Side-chain changes in a nanobody against a RING-type domain-containing protein

The target is a RING-type domain-containing protein, with this sequence: MLELRPNCEACDKDLPPSATEACICSYECTFCRSCVENVLNNVCPNCGGGFTSRPVRPATAHRQNTSLQHQPASTKRVHTPYTLAELKAFSDSLKDIAPQAR

The starting nanobody, numbered sequentially along the chain, is: QWQLVESGGGLVQAGGSLRLSCTASGRIDSIIVMGWYRQTAGNEREWVAFILGKITTVYADSVKGRFTISRDNAKNTVYLQMNSLKPEDTAVYYCARIDRWKGLEPEDVYWGQGTPVTVSS

Here is the predicted structure of the unmutated complex.
Amino acid sequence: MLELRPNCEACDKDLPPSATEACICSYECTFCRSCVENVLNNVCPNCGGGFTSRPVRPATAHRQNTSLQHQPASTKRVHTPYTLAELKAFSDSLKDIAPQAR
Amino acid sequence: QWQLVESGGGLVQAGGSLRLSCTASGRIDSIIVMGWYRQTAGNEREWVAFILGKITTVYADSVKGRFTISRDNAKNTVYLQMNSLKPEDTAVYYCARIDRWKGLEPEDVYWGQGTPVTVSS
Repeated sequence: MLELRPNCEACDKDLPPSATEACICSYECTFCRSCVENVLNNVCPNCGGGFTSRPVRPATAHRQNTSLQHQPASTKRVHTPYTLAELKAFSDSLKDIAPQAR
Repeated sequence: QWQLVESGGGLVQAGGSLRLSCTASGRIDSIIVMGWYRQTAGNEREWVAFILGKITTVYADSVKGRFTISRDNAKNTVYLQMNSLKPEDTAVYYCARIDRWKGLEPEDVYWGQGTPVTVSS
């Protein structure tokens, strides 16, 4: 089940479950769209993969036992261990290769 | 529309400390990267430190371990704590806003007026 994480790992921006600017990689590492576009160049610093928009989990249970109340978001904040220079160096190594070819 | 006002510069003896502040006229939580540059007489401005959001940083080798950049979005303020100051740190220090992070050579940098720092031996 998709883990809805509370923040961008790079800038620490809050990304509540309703946020439309949250992006995830294939390992569910979570970054805001501004960081994905302007810092990471669609390269996850943790795996090298690309990003997609995070889907929104409904607050209301439109089907039985499916909602934010039944499957709550994560509260665990994660911060990148990398410096800005390290983020740039890694993204530069992969940004010109399409994600499916990495 | 964006204004950056630096403060906290002055004269200090070698080994001393200063804390520079940079207050923005707009909300800095919408700005991805903030930083500090410095300029000595007759030279180009050189970067000192950058911060992405509140946590992700990079420092020039000449200031690593001595300077710390931080950011308080509630106060619209970026700080540069400068410790163990050397005469070589004498410069005009500029707060900077970077709209797009393209590495250590950013484009479209917006600067304040600067705050002079003099470190005497």

All the structures and outcomes here are computed predictions, and none has been tested at the bench.

The first variant changes the binder's Thr56 to Ser, and the model says this greatly weakens the interface. In CDR2, Thr56 hydrogen bonds to the backbone of target Ala10 and sits against Thr80, Thr83 and Leu84. Serine keeps a hydroxyl, yet the binder can no longer be placed reliably, which suggests that threonine's methyl group fills space or orients the bond.

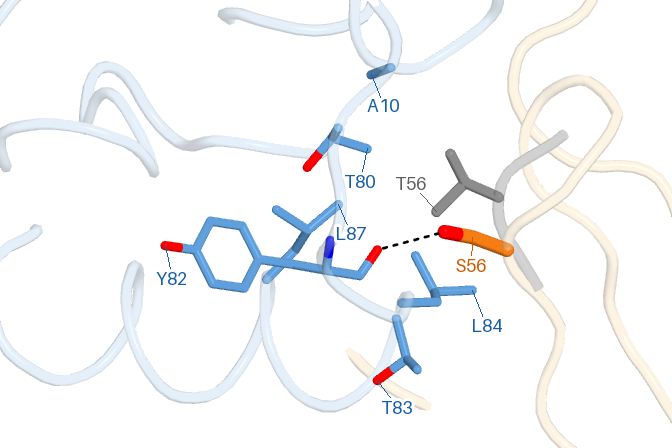
Thr56 to Ser, with the old side chain in gray, the new one in orange, and target residues including Ala10, Thr80 and Leu84 in blue. In every panel, a dashed line is a polar contact in that particular model; the text goes by what most predictions agree on, which may be fewer bonds.

With Ile32 to Arg in CDR1, the modelled complex seems far more loosely bound than the baseline, still the starting design. Ile32 lies against Ser34 and Asn38 on a target helix. Arginine yields no dependable arrangement, perhaps because a long, charged side chain is hard to accommodate there.

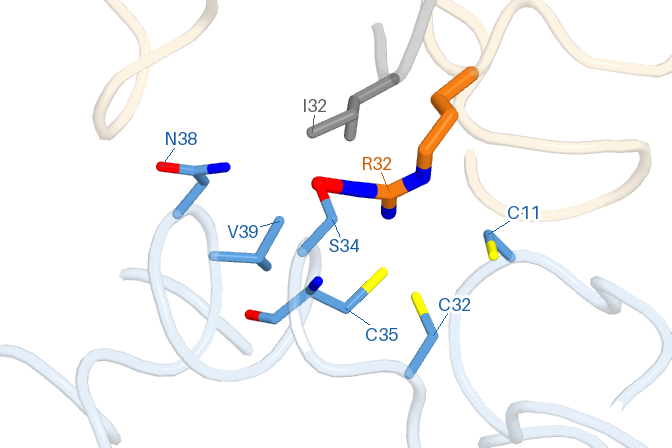
Ile32 to Arg, beside target Ser34, Cys35 and Asn38.

With Leu52 to Trp in CDR2, the binder is predicted to rank far below the baseline. Leu52 occupies a largely nonpolar patch formed by target Ala10, Cys11, Cys35, Val39 and Leu84. The variant's position is uncertain, but an indole is plausibly too big for so surrounded a site.

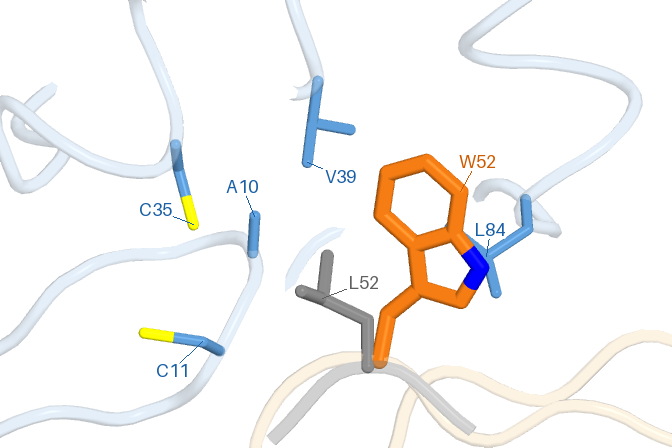
Leu52 to Trp, laid onto the baseline's pose, among target Ala10, Cys11, Cys35, Val39 and Leu84.

The Ile32 to Thr variant looks, in the prediction, like a large step backward. Threonine keeps isoleucine's branching but is shorter and more polar, and no convincing complex emerges. Taken with arginine, this suggests that the surface at target Ser34 and Asn38 prefers a hydrocarbon neighbor, polar though those residues are.

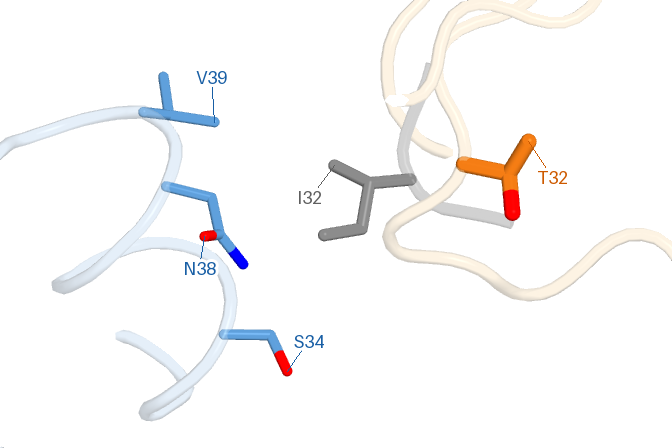
Ile32 to Thr, near target Ser34, Asn38 and Val39.

Changing the binder's Leu52 to Phe is expected to leave it binding much less tightly. Phenylalanine is amply hydrophobic for the patch around target Cys35 and Val39, yet the model cannot settle on a binding mode. As with tryptophan, the likely trouble is fitting a rigid ring into a space suited to leucine.

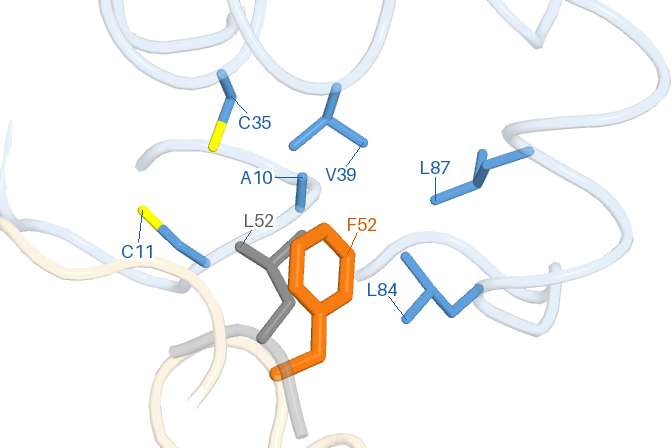
Leu52 to Phe, with target Ala10, Cys35, Val39 and Leu84.

For Trp101 to Thr in CDR3, the model reports a much weaker interface. Trp101 makes a backbone-to-backbone hydrogen bond with target Asn38 and covers Val39 and Leu84. Threonine could in principle keep that bond, so the failure to dock convincingly points to the loss of the broad indole surface.

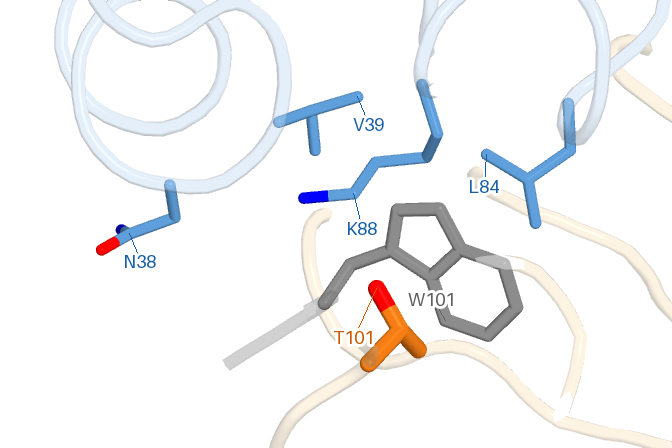
Trp101 to Thr, with target Asn38, Val39, Leu84 and Lys88.

With Thr57 to Tyr in CDR2, the computed complex seems much looser. Thr57 pairs its backbone with that of target Leu84, an interaction that needs no particular side chain, so the contacts do not explain the result. Threonine may favor the extended conformation involved, but the variant's placement is too uncertain to tell.

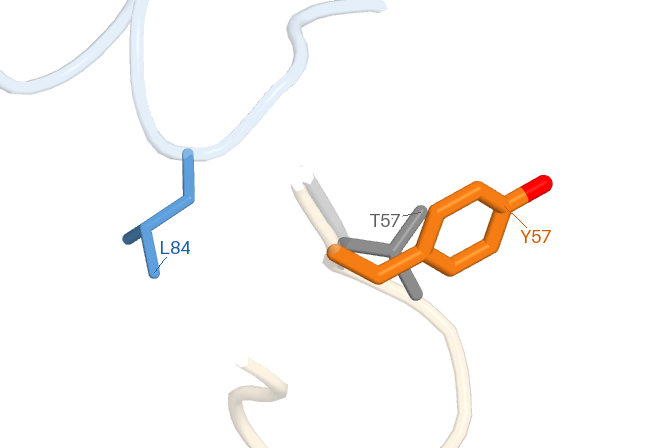
Thr57 to Tyr, next to target Leu84.

With Thr56 to Leu, the binder's predicted rank falls far below the baseline. Leucine has no hydroxyl to offer the backbone of target Ala10, and it brings extra bulk toward Thr80, Thr83 and Leu84. Either could matter, and there is no trustworthy complex to distinguish them.

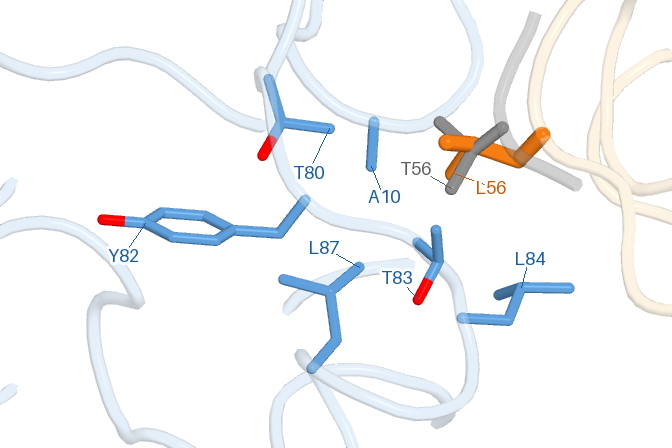
Thr56 to Leu, among target Ala10, Thr80, Thr83 and Leu84.

The Phe50 to Met variant, in CDR2, looks like a major setback in the model. Phe50 only grazes target Leu84, too little to explain why the binder loses its defined position. The ring may instead support neighboring binder residues in a way that flexible methionine cannot.

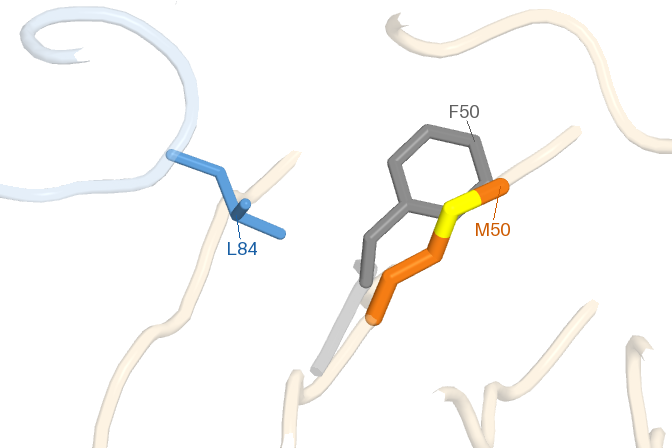
Phe50 to Met, near target Leu84.

Ile51 to Ser, next along CDR2, probably leaves the binder holding on far less tightly, by the model's estimate. Ile51 also has only marginal contact with target Leu84, and again no reliable complex results. The effect may be indirect, with a small polar residue removing hydrophobic support from the loop. The starting design remains the baseline.

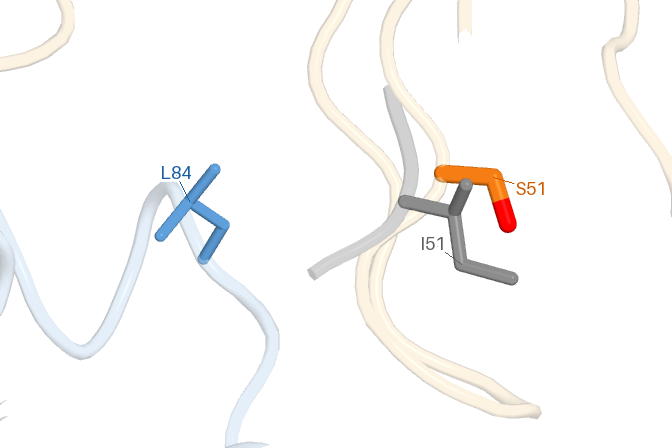
Ile51 to Ser, shown with target Leu84.

The model says Lys102 to Glu in CDR3 strengthens the interface, and this variant becomes the baseline. Both side chains merely brush target Lys88, with no salt bridge, but replacing a positive charge with a negative one near a lysine plausibly improves the electrostatics. Elsewhere, binder Trp101 gains a hydrogen bond to the backbone of target Leu84. In CDR1, Ile31 comes against target Ser34, while binder Ile32 loses touch with target Asn38.

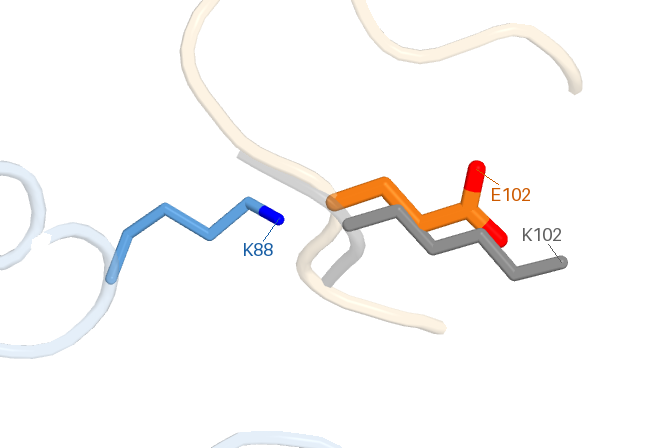
Lys102 to Glu, near target Lys88.

With Ile31 to Ala in CDR1, the predicted complex seems more tightly bound, and the change is carried forward with Glu102. Alanine still reaches target Ser34, and binder Val33 now meets target Leu84. Trimming the side chain may let the loop seat more closely.

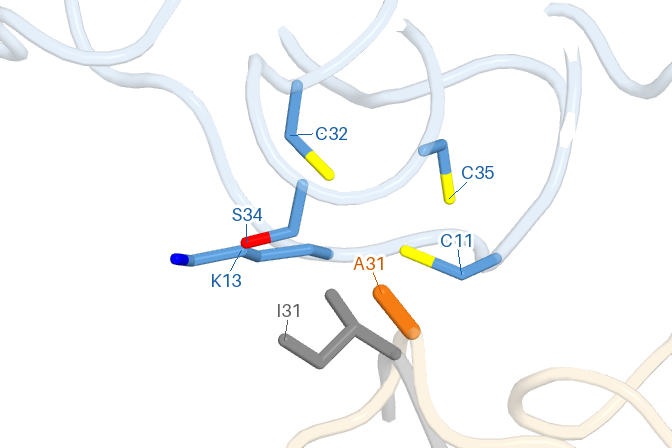
Ile31 to Ala, with target Cys11, Lys13, Ser34 and Cys35.

With Thr56 to Leu, now on the design carrying Ala31 and Glu102, the binder is expected to rank below the baseline. This time the complex can be read: leucine touches target Thr80, Thr83 and Leu84 but loses the hydrogen bond to Ala10. Binder Thr57 and Val33 lose their respective backbone bond and contact with target Leu84, and binder Ile55 leaves target Ala10. Thr56 thus appears to hold its neighbors in register, and it stays.

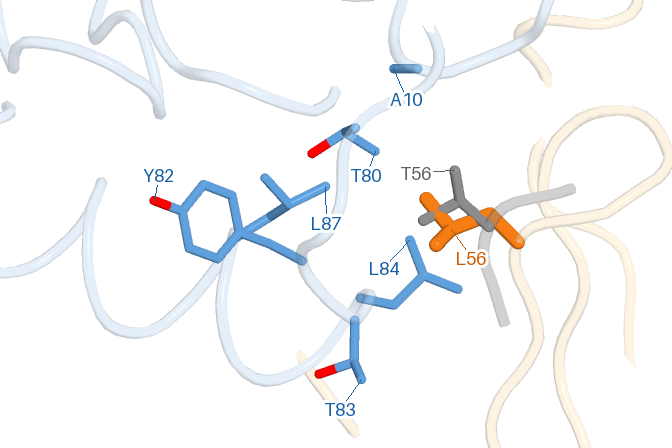
Thr56 to Leu, with target Ala10, Thr80, Thr83 and Leu84 around it.

The Ile55 to Phe variant, in CDR2, looks like an improvement in the model and becomes the baseline. Phenylalanine keeps isoleucine's contacts with target Asp12 and His79 while giving up Ala10, and in CDR1, Asp29 gains a salt bridge with target Lys13. An aromatic ring may suit the neighboring histidine, though the benefit could also come through the new ion pair.

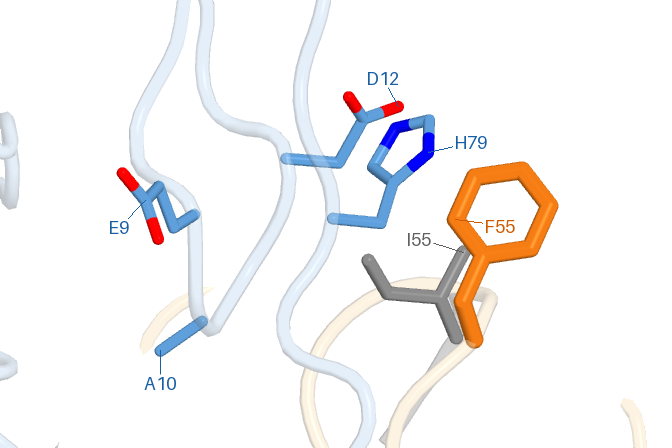
Ile55 to Phe, with target Glu9, Ala10, Asp12 and His79.

Leu52 to Asp is predicted to leave the binder attached far less tightly, so leucine stays. Aspartate would bring a carboxylate into the patch around target Ala10, Val39 and Leu84, with no positive partner among leucine's contacts. The cost of stripping water from that charge probably explains why no credible complex forms.

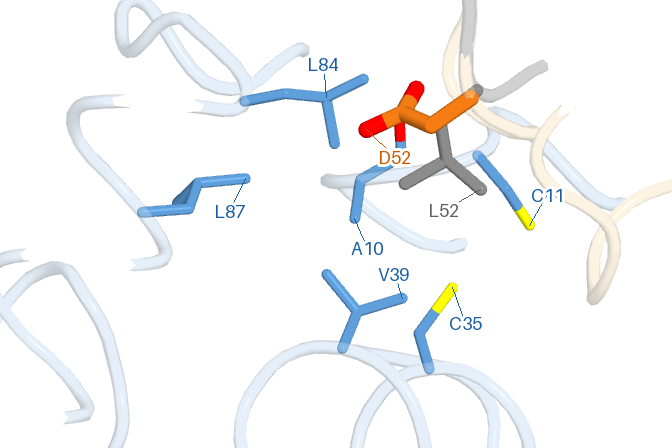
Leu52 to Asp, laid onto the baseline's pose, among target Ala10, Cys11, Cys35, Val39 and Leu84.

The model says Ser30 to Gly in CDR1 leaves the interface about as strong as before. Serine rests against target Cys11, which glycine hardly reaches, and binder Asp29 loses its salt bridge with target Lys13. In exchange, binder Ala31 gains contact with target Ser34 and Cys35. These shifts seem to cancel, and the baseline keeps Ser30.

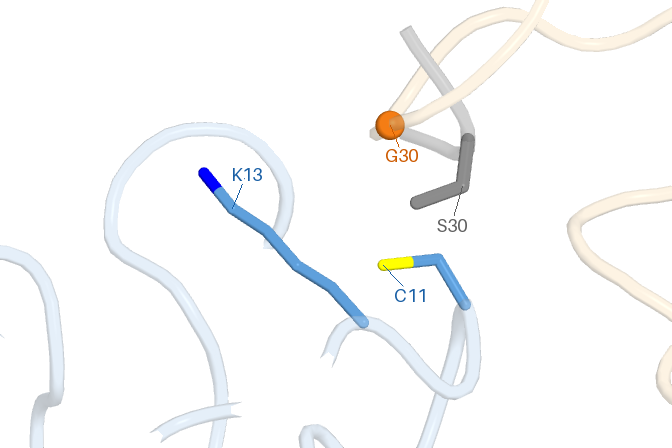
Ser30 to Gly, beside target Cys11 and Lys13.

The best design overall combines Ile31 to Ala, Ile55 to Phe and Lys102 to Glu. It is predicted to bind far better than the start, and its interface is modelled with confidence. Its sequence is: QWQLVESGGGLVQAGGSLRLSCTASGRIDSAIVMGWYRQTAGNEREWVAFILGKFTTVYADSVKGRFTISRDNAKNTVYLQMNSLKPEDTAVYYCARIDRWEGLEPEDVYWGQGTPVTVSS

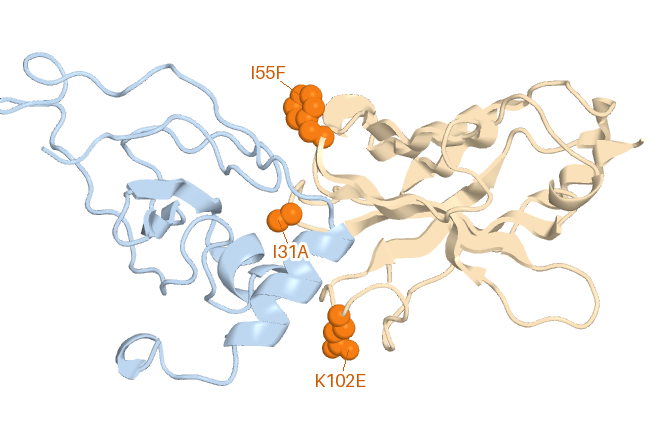
The whole final complex, with the target in pale blue, the binder in pale orange, and the side chains that differ from the start as orange spheres.

The predictions favor a binder built around target Leu84, which is met by Val33, Leu52, Thr56, Thr57, Val58 and Trp101 from across the three CDRs. Binder position 52 is best served by a medium aliphatic side chain, with aromatic rings and aspartate strongly disfavored. Position 56 favors threonine, apparently for both its branched shape and its hydrogen bond to target Ala10. Position 101 favors a broad aromatic over target Val39 and Leu84. Binder Ile32, Phe50, Ile51 and Thr57 are worth keeping too, since every replacement tried fared much worse, even where the side chain has little direct contact.

Around that core, the predictions favor a small residue at binder position 31, an aromatic at 55 beside target His79, and an acidic residue at 102 near target Lys88. They argue against putting charge or extra bulk into the central nonpolar patch, shrinking Trp101, or giving up the CDR2 hydrogen bonds to the target's backbone.